Antibody design against TrfB-related DNA-binding protein, swap by swap

The target is TrfB-related DNA-binding protein from Pseudomonadota, possibly only one domain of it.

Target sequence: MARLSKMAGALTAQEYEDAARRHPRLSAKAKNVAKAILVDGCTLDDVAEKHATSKQLAHAWASKIYDVFAPEGWVTETVILPPEMMEQVRIMEQEAREAWQASLASPRIVRRAG

Starting antibody, heavy chain variable domain then light: VH: EVQLQQSGPELVQPGASVKISCKTSGYNITVIRMHWVKQSHGKSLEWIGGIYVILDLISYKQSFKDKATLTVDKSSSTAYMELNSLTSEDSAVYYCATGLFRYWGQGTLVTVSA VL: DILLTQSPAILSVSPGERVSFSCRASQSVGNKLHWFQQRINGSPRLLIEYISKSASGIPSRFSGSGSGTDFTLTINSVESEDIADYYCQQSYSAPHTFGSGTKLEIK

Co-folded model of the target and the binder:
Amino acid sequence: MARLSKMAGALTAQEYEDAARRHPRLSAKAKNVAKAILVDGCTLDDVAEKHATSKQLAHAWASKIYDVFAPEGWVTETVILPPEMMEQVRIMEQEAREAWQASLASPRIVRRAG
Amino acid sequence: EVQLQQSGPELVQPGASVKISCKTSGYNITVIRMHWVKQSHGKSLEWIGGIYVILDLISYKQSFKDKATLTVDKSSSTAYMELNSLTSEDSAVYYCATGLFRYWGQGTLVTVSA
Amino acid sequence: DILLTQSPAILSVSPGERVSFSCRASQSVGNKLHWFQQRINGSPRLLIEYISKSASGIPSRFSGSGSGTDFTLTINSVESEDIADYYCQQSYSAPHTFGSGTKLEIK
Repeated sequence: MARLSKMAGALTAQEYEDAARRHPRLSAKAKNVAKAILVDGCTLDDVAEKHATSKQLAHAWASKIYDVFAPEGWVTETVILPPEMMEQVRIMEQEAREAWQASLASPRIVRRAG
Repeated sequence: EVQLQQSGPELVQPGASVKISCKTSGYNITVIRMHWVKQSHGKSLEWIGGIYVILDLISYKQSFKDKATLTVDKSSSTAYMELNSLTSEDSAVYYCATGLFRYWGQGTLVTVSA
Repeated sequence: DILLTQSPAILSVSPGERVSFSCRASQSVGNKLHWFQQRINGSPRLLIEYISKSASGIPSRFSGSGSGTDFTLTINSVESEDIADYYCQQSYSAPHTFGSGTKLEIK
């Protein structure tokens, strides 16, 4: 599975901003390139040309931010499932991510028991 | 497969409250995000908020945070939205939706009469 | 909040014609733009997700395109069952927002 195809357009703007804050030492150019890939879905070829950088660097910058976008305690697993079940898993992932991002965009009213 | 069955139409007085139900079948209500959407007559759809039980997250659009209250009763697999302090501007069809908006309830008409 | 503006408000076409619905976003929404159909007295129905990916069971006459802030839903040969309201929706940032809608009339 190509990690790049998973990353392109994978984040909302809010997911990107939260993740990018966790890498304060990345340059503005690196962050702009990563945003173009992760949020806007631009290809490595397009961003490398537009931003005068290599495809290898663009991939590395996007990966650094992609690796930290998930909330603490969330996990990544590789699974083997029938196609119909895999689609359900993708829907669950997106619903969870959108719910988390919505809680960050508004005052949180979540009441945790534990 | 997944089905969402909403409670029937409501005719209510200004200032009253109403509680709309959305019963799920074919899926576990605790692991799906349930959205609520308002549609005033002849107007577009407006997202109200969403509840995701397993993540302990409830989110509201700012304009609805003091109007709507979202809950879930796990034992009956039913999501609820309560609207308080009703005015004529609250007259609308209200939908529940899940699965990244792939599954919708049939809608509940709320009419606030003078 | 991201505003989605659809134009025109009403499209009136003959059966078999090609029709296009416009959706413009107040800021870039990346690829997170989706289209819904709502027939009279019906619930919304997902048609197209992520700009151009057809939802399950959607006829091939429906297609989507666009990028950035300008998006288009196209029906390449309108049928009478396509009489409905059509909405775009963005999932780029909270809160989710829907477009103003375009009503398709036949004839």

Every structure and every effect on binding described here is a computed estimate, plausible but never measured.

The first candidate carries two heavy-chain (HC) swaps, HC Y27R in CDR-H1 and HC L55F in CDR-H2. Residues are counted straight along each chain, LC means light chain, and a residue with no chain label belongs to the target. The starting antibody is the first baseline, and the model cannot place it reliably on the target, so we cannot say what either old residue touches. Log: HC Y27R and HC L55F vs the baseline -> predicted worse. The baseline stays as it was. The candidate has no dependable placement either, so contacts offer no explanation.

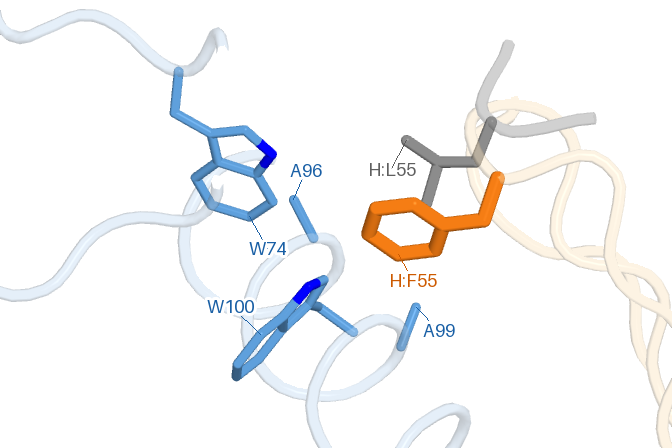
HC L55F in close-up, with the old side chain in gray, the new one in orange and the target's W74, A96, A99 and W100 in blue. Each close-up shows one of several predicted models, with close polar atoms joined by dashes; the text counts only contacts that most of the models share.

The next candidate makes three swaps on the starting antibody: HC R33Y in CDR-H1, HC G99K in CDR-H3 and LC K32N in CDR-L1. The old contacts are again unknown. Summary for the trio: a predicted improvement, and all three are carried forward. The model now settles on a placement. HC Y33 rests against E95, E98 and A99, and its backbone hydrogen-bonds to E95. HC K99 packs against I91, with its own backbone hydrogen bond to E95, while LC N32 only grazes Q94. A likely contributor is the tyrosine's aromatic surface, but the three swaps arrive together and cannot be ranked.

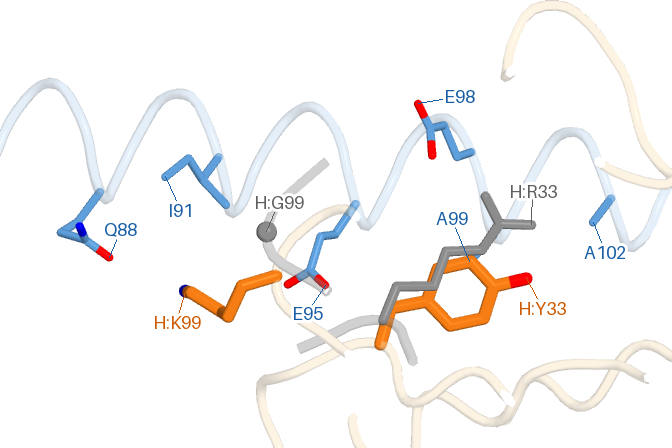
HC R33Y and HC G99K beside the target's Q88, I91, E95, E98, A99 and A102.

On this new baseline, the next candidate combines LC N31K in CDR-L1 with LC Y92S in CDR-L3. LC N31 has no lasting contact. LC Y92 packs against T12 and makes a backbone hydrogen bond to Q101. As for the pair, the binder is predicted to end up binding better, so both swaps stay. LC S92 now hydrogen-bonds through its backbone to T12 and Q14, and through its side chain to the backbone of A13. LC K31 just brushes V39, and the unchanged LC S28 gains a hydrogen bond to D40. Serine is small and polar, which probably suits a close approach to the target's backbone.

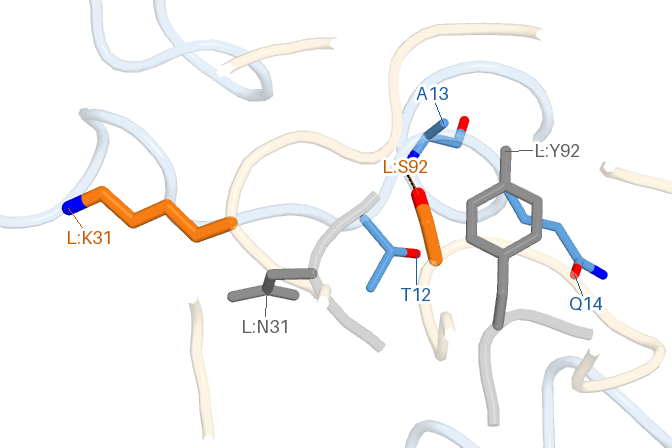
LC Y92S and LC N31K beside the target's T12, A13 and Q14.

Next come HC Y33T, HC S59L in CDR-H2 and LC S92T. HC Y33 and LC S92 hold the contacts just described. HC S59 packs against A102, and its side chain hydrogen-bonds to the backbone of S103. The triple variant behaves, in the prediction, as a badly compromised binder, and the baseline is kept. The model finds no trustworthy placement, so no new contacts can be read. One plausible factor is that leucine's side chain cannot hydrogen-bond as serine's does, though any of the three swaps could be to blame.

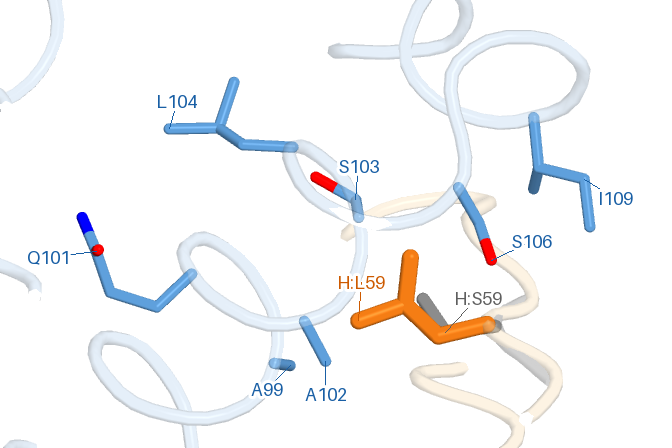
HC S59L, with the variant laid onto the earlier design's pose, near the target's A99, Q101, A102, S103, L104, S106 and I109.

The following candidate has HC N28D in CDR-H1 and HC F101Y in CDR-H3. Neither old residue keeps a steady contact with the target. For binding to the target, the pair is predicted to be beneficial, and it joins the baseline. Yet neither new residue touches the target. The one gain is elsewhere, where HC I58 now packs against V110. The contacts do not show how the swaps would help.

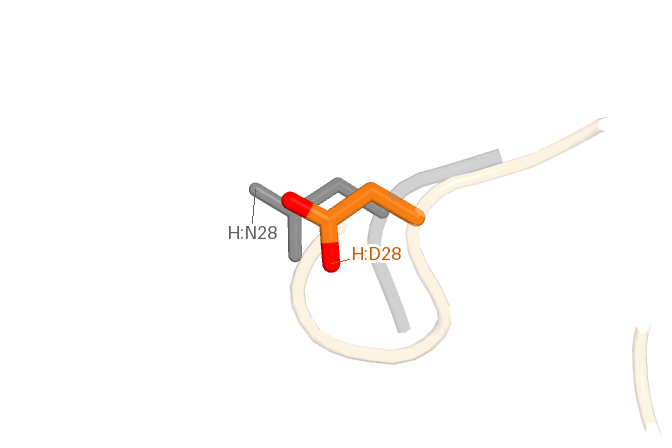
HC N28D, with no target residue close enough to be drawn.

Now HC Y52N and HC I58M, both in CDR-H2. HC Y52 lies against E95, A96 and A99, and HC I58 against V110 and R112. Once the two are introduced, the binder becomes a far weaker one by prediction, and the baseline holds. The placement is lost, so the new side chains have no readable contacts. Asparagine has no aromatic ring to cover what HC Y52 covered, which may be part of the loss, although HC I58M changed too.

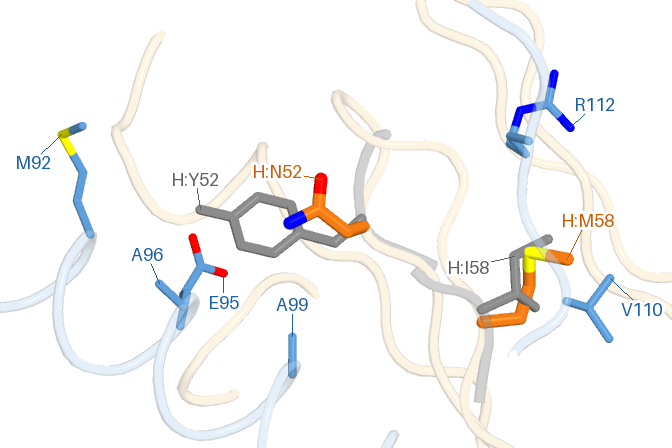
HC Y52N and HC I58M, with the variant laid onto the earlier design's pose, near the target's M92, E95, A96, A99, V110 and R112.

The next candidate changes the light chain only, with LC A55L in CDR-L2 and LC H96P in CDR-L3. LC A55 has no steady contact, while LC H96 packs against E98. Log: LC A55L and LC H96P vs the baseline -> predicted better. Both are carried forward. Neither new residue touches the target, and the HC I58 contact with V110 goes. In exchange, HC W47 packs against A102 and HC K99 forms a salt bridge with E95. That pairing of opposite charges may help, but which swap leads to it is unclear.

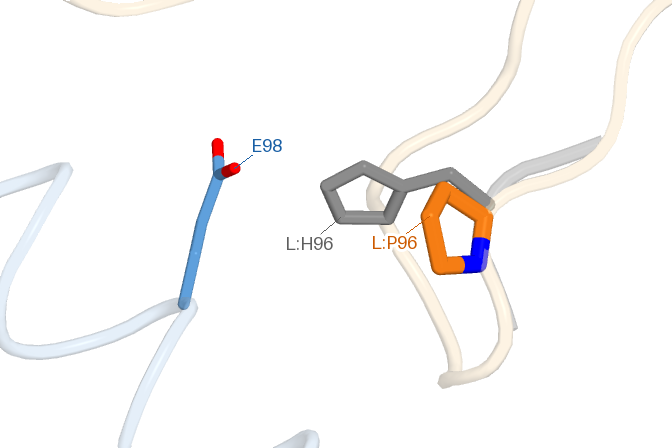
LC H96P beside the target's E98.

HC L55V and LC S93H, in CDR-H2 and CDR-L3, are tried next. HC L55 packs against A96, and LC S93 lightly touches Q14. Summary for the pair: a predicted setback, so neither is kept. HC V55 has no steady contact. LC H93 packs against A13 and Q14, and LC N32 reaches T12, but HC W47 leaves A102 and LC S92 loses a backbone hydrogen bond with A13. Valine is shorter than leucine, which may explain the lost contact with A96.

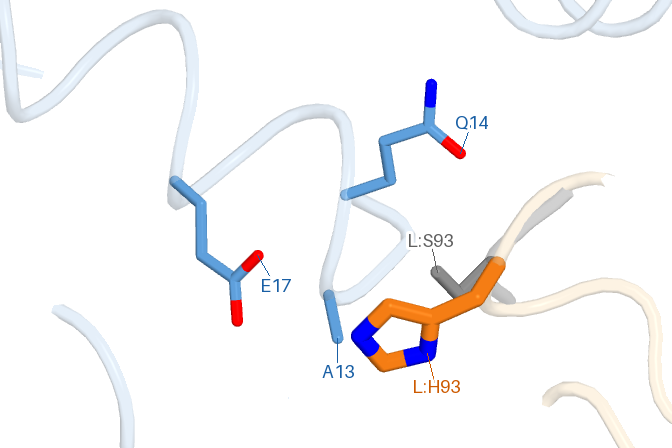
LC S93H beside the target's A13, Q14 and E17.

Then HC S59I and LC S92L. HC S59 still packs against A102 and bonds to the backbone of S103. LC S92 hydrogen-bonds with T12, A13 and Q14. As for this pair, the binder is predicted to end up binding far worse, and the baseline stands. HC I59 packs against A102 and S103, but LC L92 is left with a backbone hydrogen bond to R22, and the whole pose shifts. HC L55, HC L57 and HC Q62 find W74, R111 and R108, while HC W47 loses A102, HC L57 loses W100 and HC Y60 loses its backbone hydrogen bond to S106. Both new side chains are greasy and cannot hydrogen-bond, a probable handicap here.

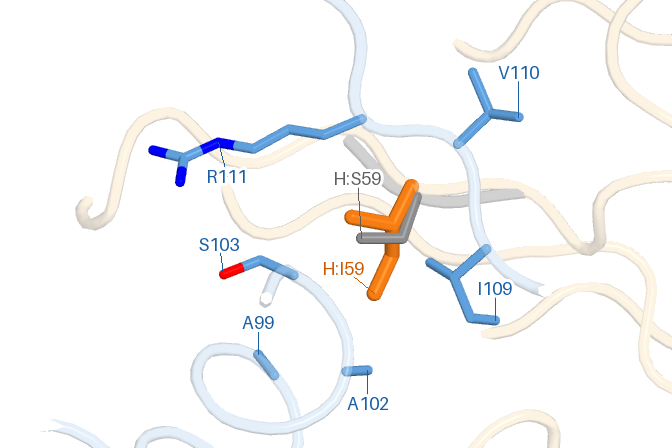
HC S59I, with the old binder laid onto the new pose, near the target's A99, A102, S103, I109, V110 and R111.

The next candidate pairs HC Y52W with LC G30N in CDR-L1. HC Y52 covers E95, A96 and A99, and LC G30 skims V39 and D40. This variant behaves as a severely compromised binder in the prediction, and the baseline is unchanged. No placement can be trusted. Tryptophan is aromatic too but larger, so size may matter at HC 52, unless LC G30N is the cause.

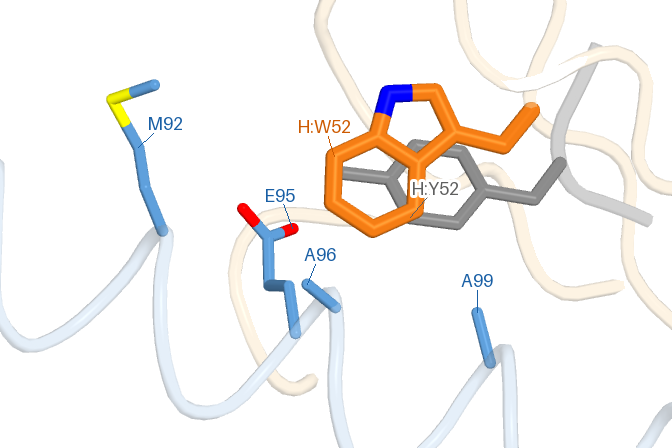
HC Y52W beside the target's M92, E95, A96 and A99.

HC Y52P, HC L57M and LC S93P follow. HC Y52 keeps its contacts with E95, A96 and A99, HC L57 packs against A99, W100 and S103, and LC S93 lightly meets Q14. For binding to the target, the trio is predicted to be very harmful, and it is dropped. The model again gives no reliable placement. Proline, like asparagine, lacks the aromatic ring, a possible reason among three changes.

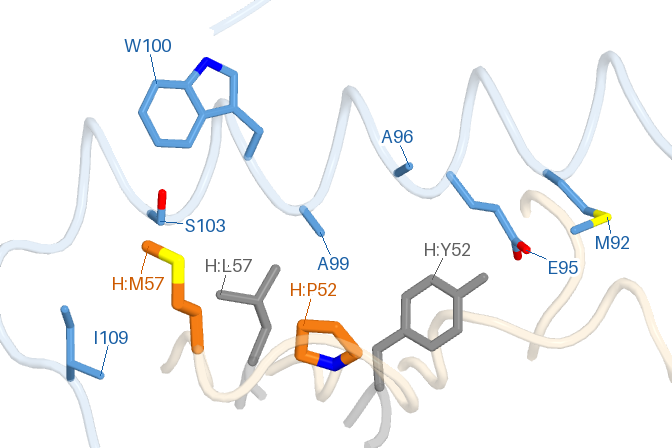
HC L57M and HC Y52P beside the target's M92, E95, A96, A99, W100, S103 and I109.

Next are HC I32N in CDR-H1, HC K99H and LC S93Q. HC I32 and LC S93 make only light contact, with E95 and Q14. HC K99 packs against I91 and holds E95 by a backbone hydrogen bond and a salt bridge. Once these are introduced, the binder becomes much weaker by prediction, and the baseline remains. The new contacts cannot be read. Histidine usually carries less positive charge than lysine, so it is probably a poorer partner for E95.

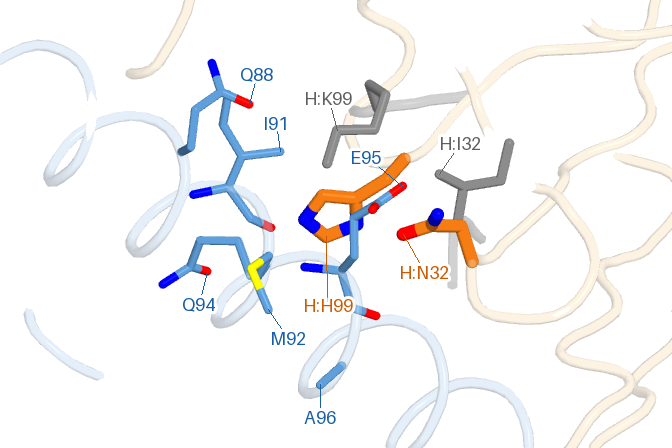
HC K99H and HC I32N, with the variant laid onto the earlier design's pose, near the target's Q88, I91, M92, Q94, E95 and A96.

HC Y33W and HC Y52N come next, replacing two tyrosines that share E95 and A99. HC Y33 also touches E98 and HC Y52 also touches A96. Log: HC Y33W and HC Y52N vs the baseline -> predicted far worse. The baseline stays. With no dependable placement, the loss cannot be divided between them, though giving up the ring at HC 52 is again a plausible part of it.

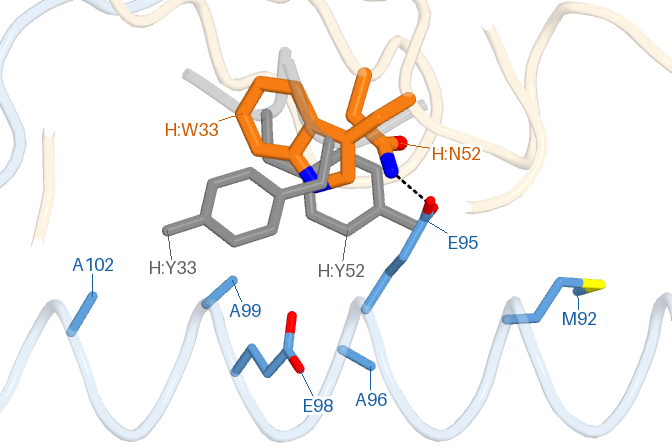
HC Y33W and HC Y52N beside the target's M92, E95, A96, E98, A99 and A102.

Now two neighbors in CDR-L3, LC S91T and LC S92E. LC S91 brushes T12 and E98, and LC S92 has its hydrogen bonds with T12, A13 and Q14. Summary for the pair: a large predicted setback, and neither is kept. LC T91 brushes only E98. LC E92 turns to R22, with a salt bridge and a backbone hydrogen bond. HC W47 loses A102, HC K65 loses P107 and LC S28 loses D40. The new charge pair apparently does not repay those losses.

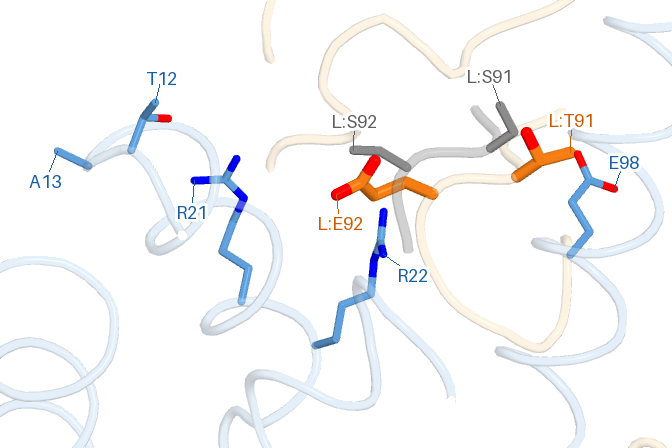
LC S92E and LC S91T beside the target's T12, A13, R21, R22 and E98.

The next candidate joins HC Y27D to LC G30M. HC Y27 hydrogen-bonds to Q88, and LC G30 skims V39 and D40. As for this pair, the binder is predicted to end up binding far worse, so the baseline stands. HC D27 has no steady contact, LC M30 packs against Q14 and E17, and the pose shifts. HC W47 loses A102, HC Y60 loses S106 and HC K99 loses its salt bridge with E95. Methionine is far bulkier than glycine and may disturb the fit, but HC Y27D could contribute equally.

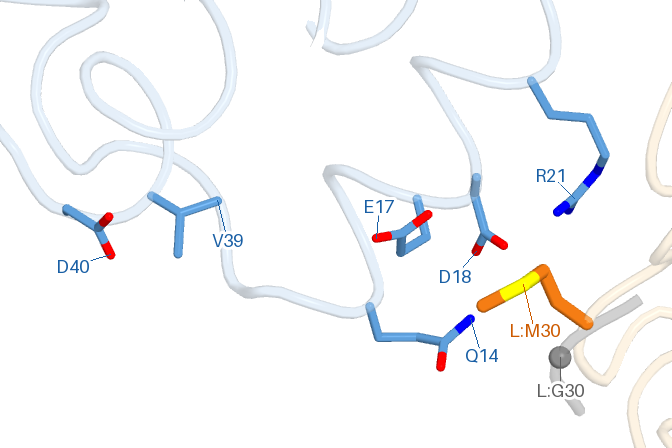
LC G30M beside the target's Q14, E17, D18, R21, V39 and D40.

HC D56S in CDR-H2 is combined with LC S92R. HC D56 has no steady contact, and LC S92 is bonded as before. The variant behaves as a greatly compromised binder in the prediction, and the baseline is retained. HC S56 grazes R111 and R112, and LC R92 packs against T12 without the serine's hydrogen bonds. HC W47 loses A102, HC L57 loses S103 and LC S28 loses D40. Arginine's size is a likely obstacle at LC 92.

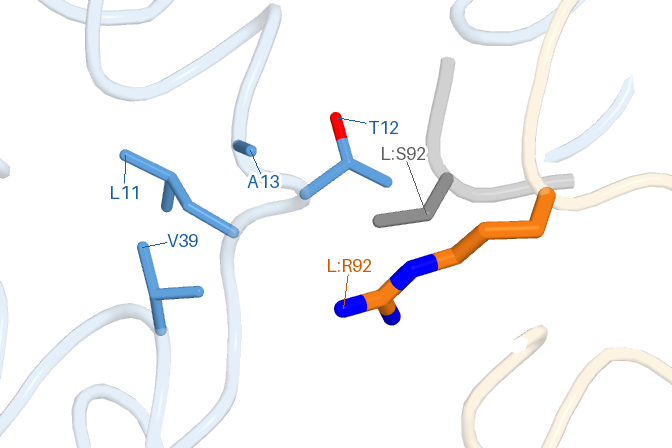
LC S92R beside the target's L11, T12, A13 and V39.

The overall best is therefore the candidate that added LC A55L and LC H96P, carrying every swap kept before it. It is predicted to bind far better than the starting antibody.

Final design, heavy chain variable domain then light: VH: EVQLQQSGPELVQPGASVKISCKTSGYDITVIYMHWVKQSHGKSLEWIGGIYVILDLISYKQSFKDKATLTVDKSSSTAYMELNSLTSEDSAVYYCATKLYRYWGQGTLVTVSA VL: DILLTQSPAILSVSPGERVSFSCRASQSVGKNLHWFQQRINGSPRLLIEYISKSLSGIPSRFSGSGSGTDFTLTINSVESEDIADYYCQQSSSAPPTFGSGTKLEIK

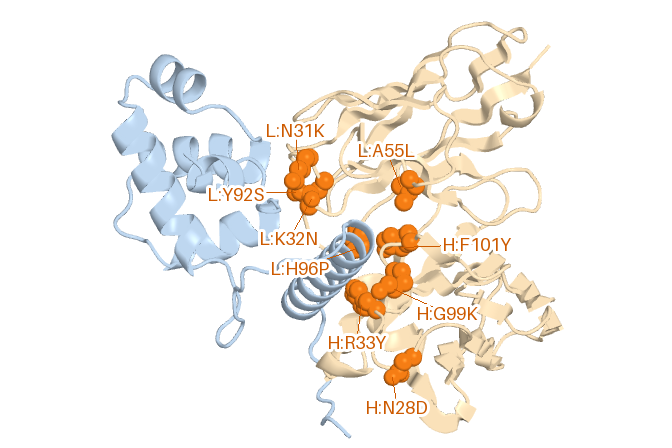
The whole final complex, with the target in pale blue, the binder in pale orange and the side chains that differ from the start as orange spheres.

What does this target want from a binder? The modelled interface centers on the helix stretch from E87 to A105, with the loop at T12 to the side. The predictions favor tyrosine at HC 33 and HC 52, lying over E95 and A99. Threonine or tryptophan at the first, and asparagine, tryptophan or proline at the second, all came with large predicted losses, though always alongside other swaps. They favor leucine at HC 55 and HC 57 for packing near A96, A99 and W100. Phenylalanine and valine at HC 55, and methionine at HC 57, fared worse in company.

The acidic residues call for positive charge. HC K99 pairs with E95, while HC R102 and LC K53 pair with E87, though those last two were never varied. Small polar side chains suit the places where the binder meets the target's backbone: serine at HC 59 near S103, and serine at LC 92 near A13. Every larger replacement tried at either position belonged to a candidate predicted far worse. Glycine at LC 30 and tyrosine at HC 27 also look worth keeping, on thinner evidence.

So the predictions advise against bulk at LC 92 and LC 30, against greasy side chains at HC 59, and against giving up the tyrosines over E95. They also leave a caution: some helpful swaps never touch the target, and contacts alone do not explain them.